# Interface substitutions in a minibinder against an HK97 gp10 family phage protein

The target was an HK97 gp10 family phage protein from Propionibacteriaceae.

Target sequence: MPVAEELSERQKAALIRQQLSDANARGEAARAKVLIDEFLAAAKERGLQPRPLKARTLDGHTVKTDKTGWYLRTNHSVALDTEGNYYSLVVPGGWKERLRGVRLQPTLAPLVIGRGGRDGETGDLREFLAWTLDGTIPQD

Starting minibinder: SRTKYDLADEIRDYIANNDLSEKEREGAYDFLEVLLEYEDFEEEDYESNRQVFLDLIEKLRANQ

Predicted structure:
């Protein structure tokens, strides 16, 4: 349990802002789960086959991952697995990861994808899920 | 069909036929250890993994 020993007022304010940010992220993830569960049901019903997912290292190399699912953006930067877990596919890595791949850890799914990214592709999770279902987002 | 063992042999030949520094030699043996633990090696991995080895050696040379 982090304890505020003799934190300055600036440090206390920063801690409170972090706690509010974490709570907002959890709230968004709970709402995103509903959309993701609907996607999983629709993907199963439509026969949208998942594929082994690849990631890219920060220096631009494509690496294997341990997950199977669907890419949600045209640049393949984020994905869902078959259980509805959400992943960033931009990973740190060195020569070992290029050789043996990476084991992905899930992150909280946001309601808006690409916020603050340099690629300029920002949009609602709902839209990206719909585009993945209708084939607009290439999966190969 | 080339296996990870074929690549390992190629790397051992590289080590034997090139003047490697101590760090480069250690790096090459570290690479061999990770390569031989790799159970899902396919023929399509051969060229990419060879390039990973060469990149590793080049990086180690640049840092000396």
């Amino acid at each position: 349990m982090p304890v505020a020993e003799e934190l300055s007022e600036r440090q206390k304010a920063a801690l409170i802002r972090q706690q509010l940010s974490d709570a907002n992220a959890r709230g968004e993830a709970a709402r995103a789960k509903v959309l993701i569960d609907e996607f999983l049901a629709a993907a199963k019903e439509r026969g949208l086959q998942p594929r082994p997912l690849k990631a890219r290292t920060l220096d631009g190399h494509t690496v294997k991952t341990d997950k199977t699912g669907w890419y949600l953006r045209t640049n393949h930067s984020v994905a869902l697995d078959t259980e509805g877990n959400y992943y960033s596919l931009v990973v740190p890595g060195g020569w070992k990861e290029r050789l043996r791949g990476v084991r992905l850890q899930p992150t909280l799914a946001p309601l808006v994808i690409g916020r603050g990214g340099r690629d300029g592709e920002t949009g609602d999770l709902r839209e990206f899920l719909a585009w993945t279902l209708d084939g607009t987002i290439p999966q190969d | 069909s080339r296996t990870k063992y074929d690549l390992a042999d190629e790397i051992r030949d590289y080590i034997a036929n090139n003047d490697l520094s101590e760090k480069e030699r250690e790096g090459a043996y570290d690479f061999l250890e990770v390569l031989l633990e790799y159970e899902d090696f396919e023929e399509e991995d051969y060229e990419s993994n060879r390039q990973v080895f060469l990149d590793l050696i080049e990086k180690l040379r640049a840092n000396q």

All complexes were modeled, and the binding outcomes drawn from them are predictions rather than measurements.

## 1. Binder positions 38 and 52

The first variant changed tyrosine 38 to phenylalanine and valine 52 to aspartate. Tyr38, in a loop, had hydrogen-bonded to target Lys64 and touched Leu99; Val52, in helix 3, had rested against target Trp95 and Arg98.

It ranked far lower than the starting design, which remained the current lead. No reliable binding mode emerged. A charge beside the tryptophan ring may have been costly, but the lost hydroxyl could also have contributed.

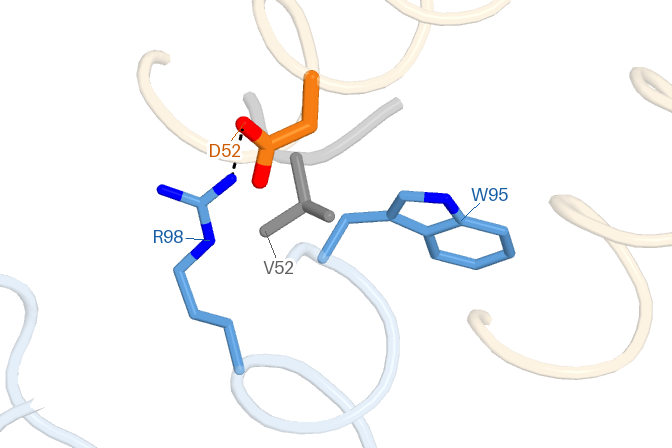
Valine 52 to aspartate beside target Trp95 and Arg98, with the old side chain gray, the new one orange and target residues blue. Dashes in these pictures mark polar contacts in a single prediction; a bond that most other predictions lack is treated as absent in the text.

## 2. Binder positions 30, 35, 45 and 52

This variant combined aspartate 30 to asparagine and leucine 35 to phenylalanine in helix 2 with aspartate 45 to isoleucine and valine 52 to alanine in helix 3. On the target, Asp30 had touched Trp95, Leu35 had met Leu99, Asp45 had paired with Lys64, and Val52 had contacted Trp95 and Arg98.

Predicted binding was greatly reduced, and the binder could not be placed reliably. Losing the Lys64 salt bridge was one possible cause among several.

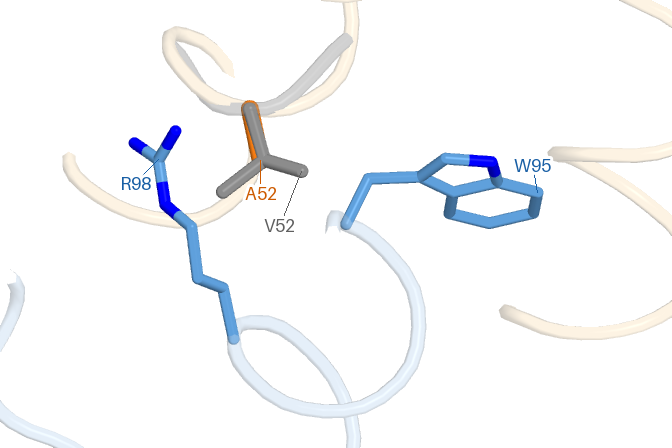
Valine 52 to alanine near target Trp95 and Arg98, overlaid on the earlier pose.

## 3. Binder positions 31, 34, 49 and 56

The substitutions were phenylalanine 31 to leucine, valine 34 to alanine, asparagine 49 to glutamine and leucine 56 to isoleucine. In helix 2, Phe31 and Val34 had both contacted target Trp95 and Leu99; in helix 3, Asn49 had met Leu99 and Leu56 had met Trp95.

The variant ranked far lower and gave no dependable complex. Individually modest changes may together have loosened the hydrophobic fit.

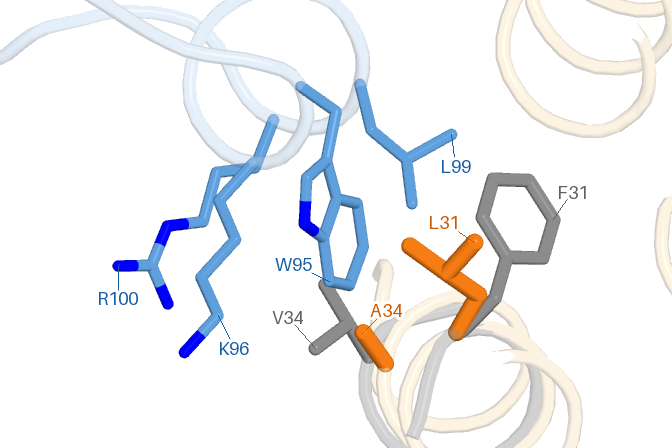
Valine 34 to alanine and phenylalanine 31 to leucine, overlaid on the earlier pose, with target Trp95, Lys96, Leu99 and Arg100.

## 4. Binder position 35

Changing leucine 35 to valine shortened a side chain that had lain against target Leu99.

Predicted binding improved, and this variant became the current lead. Val35 still touched Leu99, so its contacts did not explain the gain.

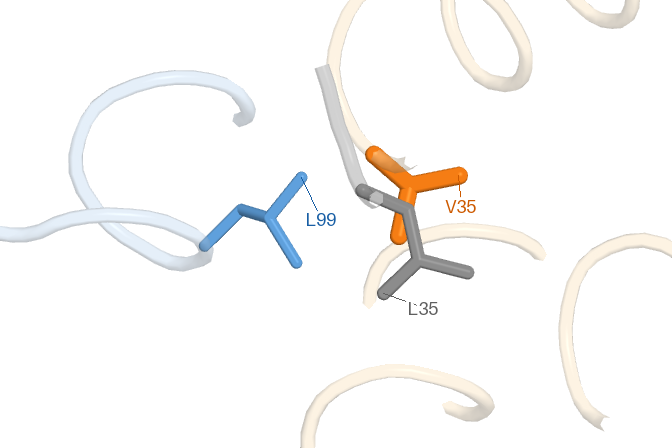
Leucine 35 to valine beside target Leu99.

## 5. Binder positions 30, 31, 45 and 56

Aspartate 30 to asparagine accompanied phenylalanine 31 to tyrosine, aspartate 45 to asparagine and leucine 56 to valine. Target Trp95 had been contacted by Phe31, Leu56 and, faintly, Asp30. Phe31 had also met target Leu99, and Asp45 had paired with Lys64.

The result ranked far below the current lead, with no trustworthy binding mode. An added hydroxyl, a lost charge or reduced packing could each have mattered.

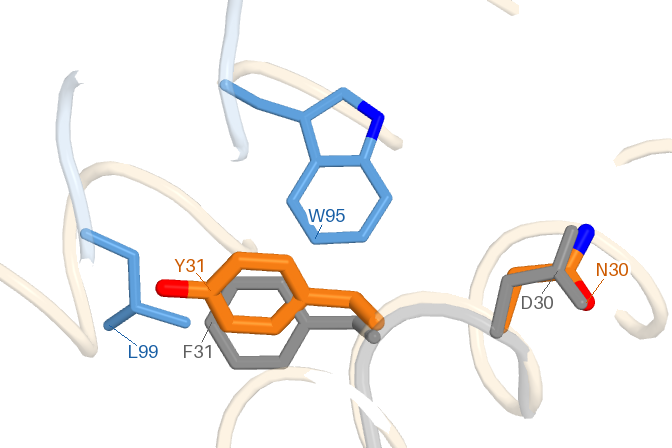
Phenylalanine 31 to tyrosine and aspartate 30 to asparagine, overlaid on the earlier pose, with target Trp95 and Leu99.

## 6. Binder positions 38 and 52

Tyrosine 38 to glutamate was paired with valine 52 to tyrosine. In the current lead, Tyr38 lay against target Leu99 and Arg100, and Val52 against Trp95 and Arg98.

Predicted binding was sharply reduced, leaving the new contacts uncertain. A bulky ring at position 52 may have crowded the target, although its effect was not isolated.

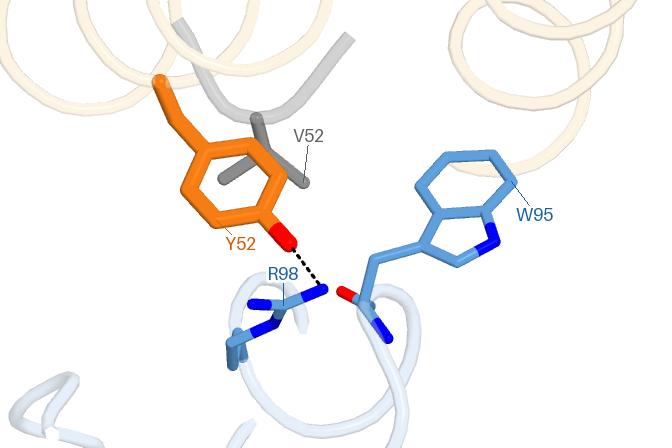
Valine 52 to tyrosine beside target Trp95 and Arg98.

## 7. Binder position 34

Valine 34 to isoleucine added one carbon to a side chain touching target Trp95 and Leu99.

This variant ranked far lower and could not be positioned with confidence. In this sequence background, there was perhaps little room for the extra bulk.

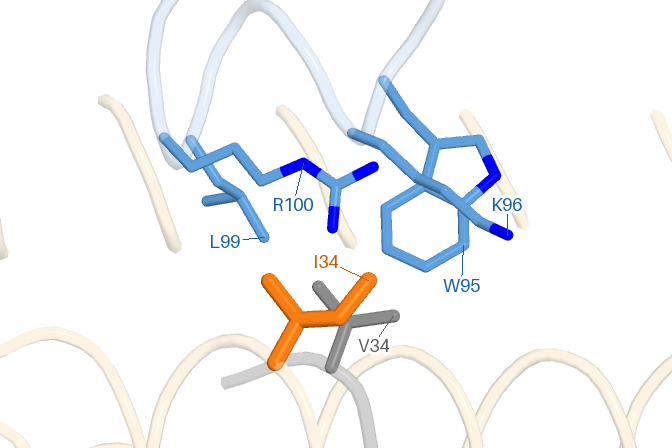
Valine 34 to isoleucine among target Trp95, Lys96, Leu99 and Arg100.

## 8. Binder positions 31, 35, 42 and 55

The variant carried phenylalanine 31 to tyrosine, valine 35 to leucine, glutamate 42 to arginine and aspartate 55 to glutamine. Phe31 had touched target Trp95 and, like Val35, Leu99. Glu42 in the loop and Asp55 in helix 3 had formed salt bridges with target Lys64 and Arg98, respectively.

Predicted binding was much reduced, and no reliable complex resulted. Removing acidic partners from a basic target surface plausibly contributed.

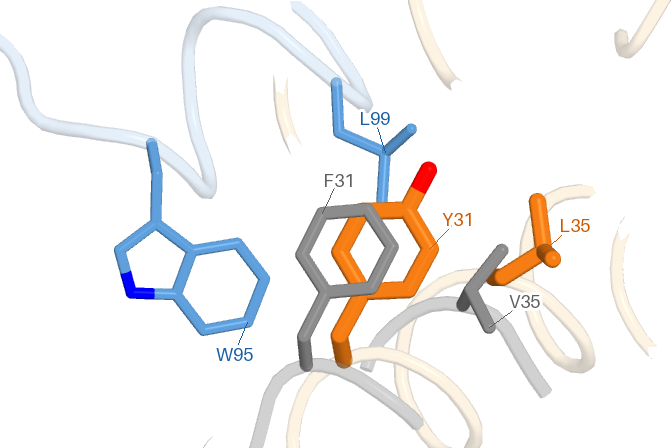
Phenylalanine 31 to tyrosine and valine 35 to leucine near target Trp95 and Leu99.

## 9. Binder position 38

Tyrosine 38 to aspartate replaced the ring lying against target Leu99 and Arg100 with a short acid.

Predicted binding was essentially unchanged, and the current lead was kept. Asp38 made no persistent target contact, and Asp45 lost its bridge to target Lys64. New packing of binder Asp30 against Trp95 and Val52 against Leu99 may have compensated.

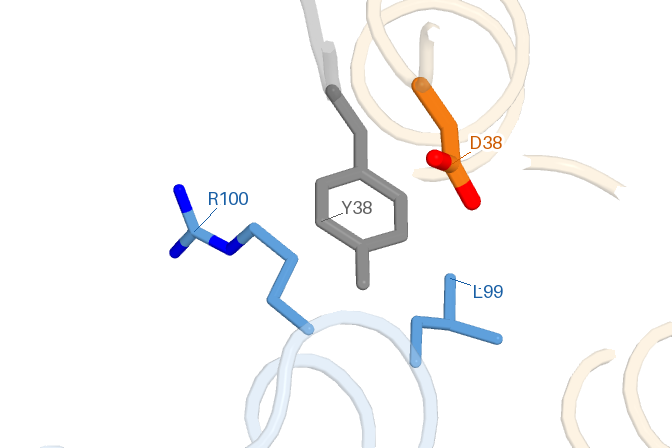
Tyrosine 38 to aspartate beside target Leu99 and Arg100.

## 10. Binder positions 30, 31, 35 and 55

Aspartate 30 to glutamate came with phenylalanine 31 to aspartate, valine 35 to isoleucine and aspartate 55 to tyrosine. On the target, Asp30 had grazed Trp95, Phe31 had contacted Trp95 and Leu99, Val35 had met Leu99, and Asp55 had paired with Arg98.

The variant ranked far lower, without a credible binding mode. Exchanging the Phe31 ring for a charge was a likely liability, as was losing the salt bridge.

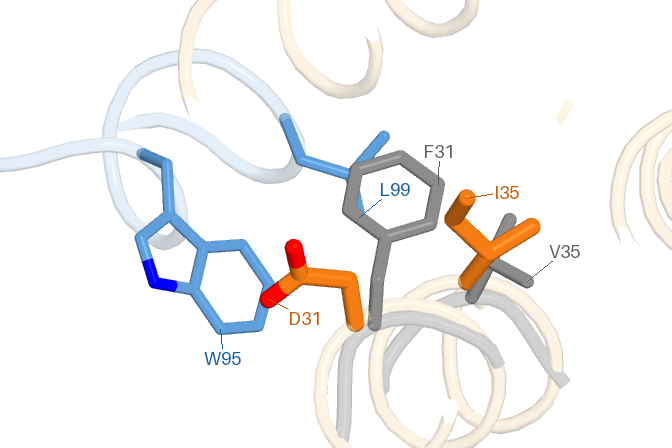
Phenylalanine 31 to aspartate and valine 35 to isoleucine, overlaid on the earlier pose, with target Trp95 and Leu99.

## 11. Binder positions 38 and 59

Tyrosine 38 to valine was combined with lysine 59 to serine. Tyr38 had touched target Leu99 and Arg100, whereas Lys59, in helix 3, had no consistent target contact.

The pair ranked higher and was carried forward. Val38 kept both contacts, Asp30 settled against target Trp95, and binder Asp40 gained a salt bridge and a backbone hydrogen bond to target Lys64. The smaller valine may have let the loop approach Lys64, though removing a positive charge at position 59 could also have helped.

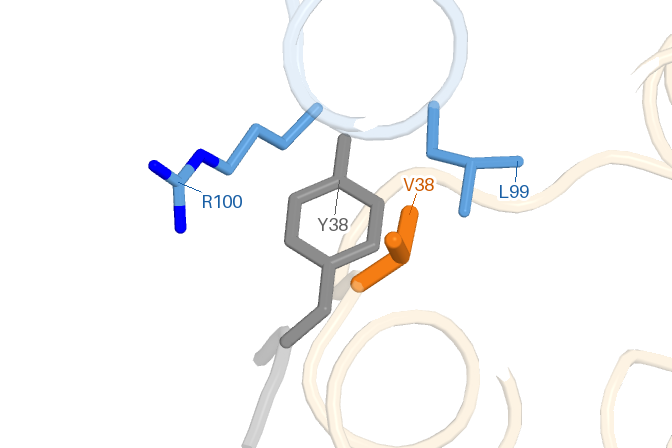
Tyrosine 38 to valine beside target Leu99 and Arg100.

## 12. Binder position 30

Aspartate 30 to glutamate lengthened an acid that had rested against target Trp95.

The ranking scarcely moved, and the substitution was not retained. Glu30 kept that contact and formed a salt bridge with target Lys96, perhaps too exposed to water to add much.

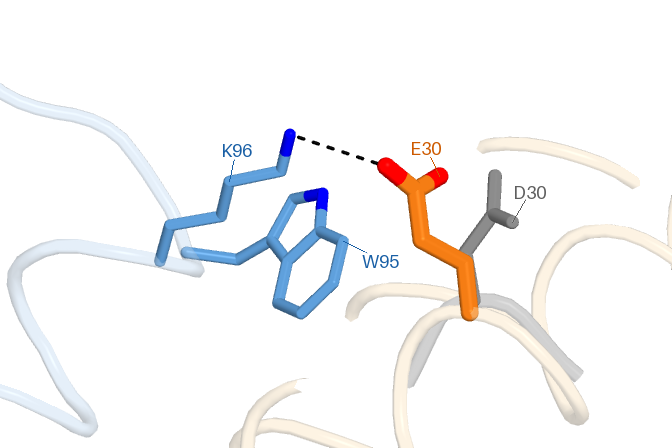
Aspartate 30 to glutamate near target Trp95 and Lys96.

## 13. Binder positions 35 and 52

This variant changed valine 35 to leucine and valine 52 to threonine. Val35 by now only brushed target Leu99, while Val52 contacted Trp95, Arg98 and Leu99.

With predicted binding about unchanged, the current lead stood. Leu35 remained peripheral, and Thr52, similar in shape to valine, preserved the packing and hydrogen-bonded to Arg98. Binder Val34 lost contact with target Lys96, possibly offsetting that bond.

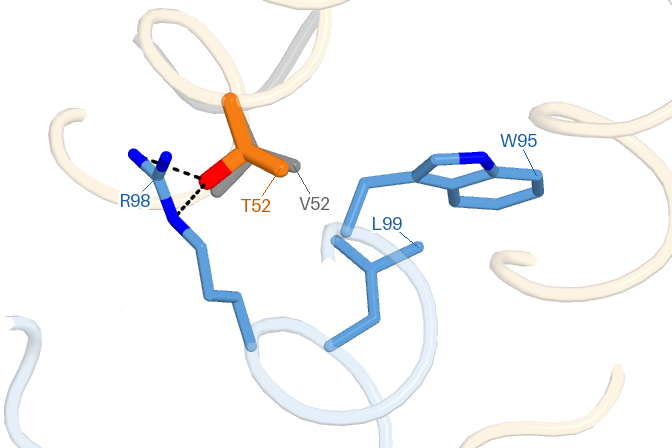
Valine 52 to threonine among target Trp95, Arg98 and Leu99.

## 14. Binder position 49

Asparagine 49 to tyrosine put an aromatic ring where a small amide had touched target Leu99.

The variant ranked lower and was set aside. Tyr49 lay against Leu99 and hydrogen-bonded to its backbone, but binder Val38 lost contact with target Arg100. The ring may have fitted poorly among its existing neighbors; the contacts alone did not settle the cause.

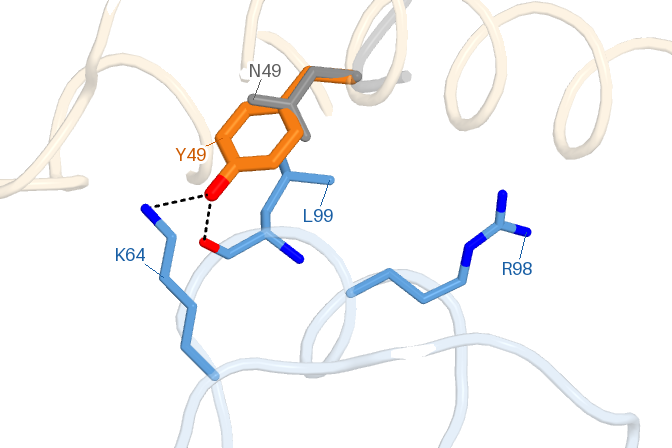
Asparagine 49 to tyrosine with target Lys64, Arg98 and Leu99.

## 15. Binder positions 30, 35, 49 and 52

Aspartate 30 to glutamate, valine 35 to leucine, asparagine 49 to tyrosine and valine 52 to alanine were introduced together. Asp30 had touched target Trp95; Asn49 and, marginally, Val35 had met Leu99; Val52 had contacted Trp95, Arg98 and Leu99.

Predicted binding improved, making this the current lead. Glu30 paired with target Lys96, and Leu35 only skimmed Leu99. Tyr49 touched Leu99, hydrogen-bonded to its backbone and also reached Arg98, while Ala52 touched only Arg98. Binder Val34 replaced Val38 against target Arg100 and lost Lys96. Shrinking position 52 may have made room for the tyrosine one helical turn away, although that pair was never tested alone.

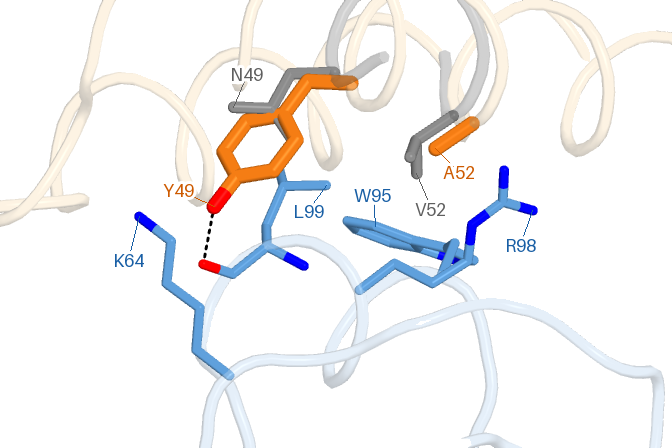
Valine 52 to alanine and asparagine 49 to tyrosine with target Lys64, Trp95, Arg98 and Leu99.

## 16. Binder position 34

Valine 34 to isoleucine recurred, with Val34 now touching target Trp95, Leu99 and Arg100.

Predicted binding was effectively unchanged, and valine stayed. Ile34 kept those contacts and added target Lys96. The contrast with variant 7 suggested that the intervening substitutions had made the extra bulk tolerable.

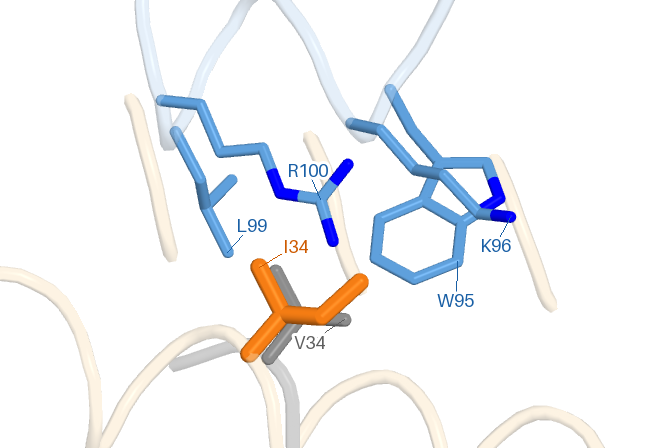
Valine 34 to isoleucine beside target Trp95, Lys96, Leu99 and Arg100.

## 17. Binder position 30

Glutamate 30 to lysine reversed the charge of a residue that had touched target Trp95 and paired with Lys96.

The variant ranked about level and was not adopted. Lys30 kept the Trp95 contact without the salt bridge, implying that the bridge contributed little.

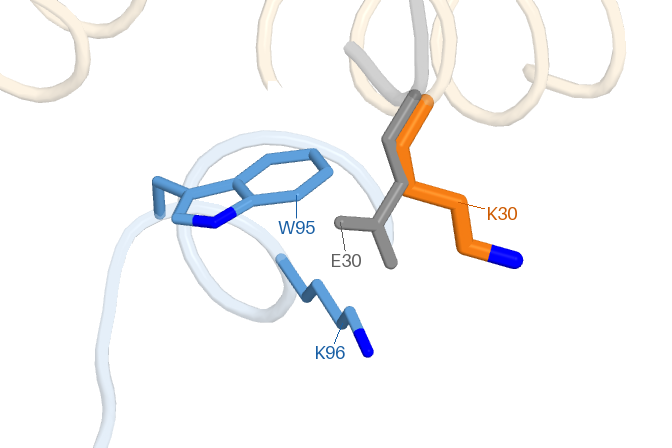
Glutamate 30 to lysine near target Trp95 and Lys96.

## The resulting design and the target's preferences

Variant 15 was the best overall, ranking far higher than the start, with a confidently predicted interface. It carried Glu30, Val38, Tyr49, Ala52 and Ser59, with the original Leu35 restored.

Final sequence: SRTKYDLADEIRDYIANNDLSEKEREGAYEFLEVLLEVEDFEEEDYESYRQAFLDLIESLRANQ

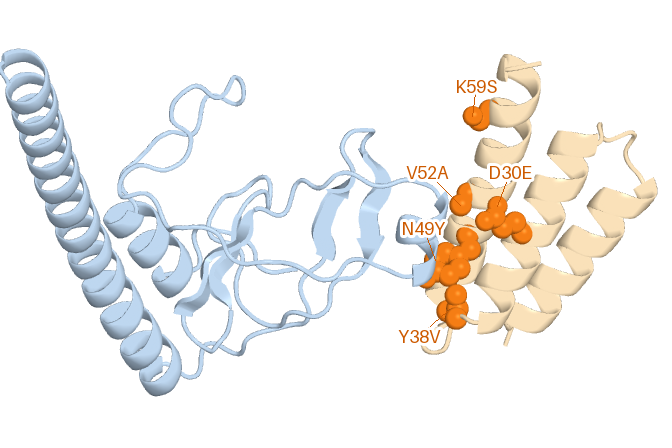
The final complex, with the target pale blue, the binder pale orange and side chains differing from the start as orange spheres.

The predictions favored a hydrophobic surface around target Trp95 and Leu99, built from binder Phe31, Val34 and Leu56, with a compact valine sufficing at position 38. Flanking acids complemented the target's basic residues: Asp40 and Asp45 met Lys64, and Asp55 met Arg98. Tyr49 was favored only in a combination that included the small Ala52, while position 30 accepted either charge.

The predictions argued against polar or smaller replacements for Phe31, shortening Leu56, removing the acids at 45 and 55, and placing a charge or large ring at 52, although all these warnings came from combined substitutions. Added bulk at 34 or 49 was best avoided unless the surrounding residues could accommodate it.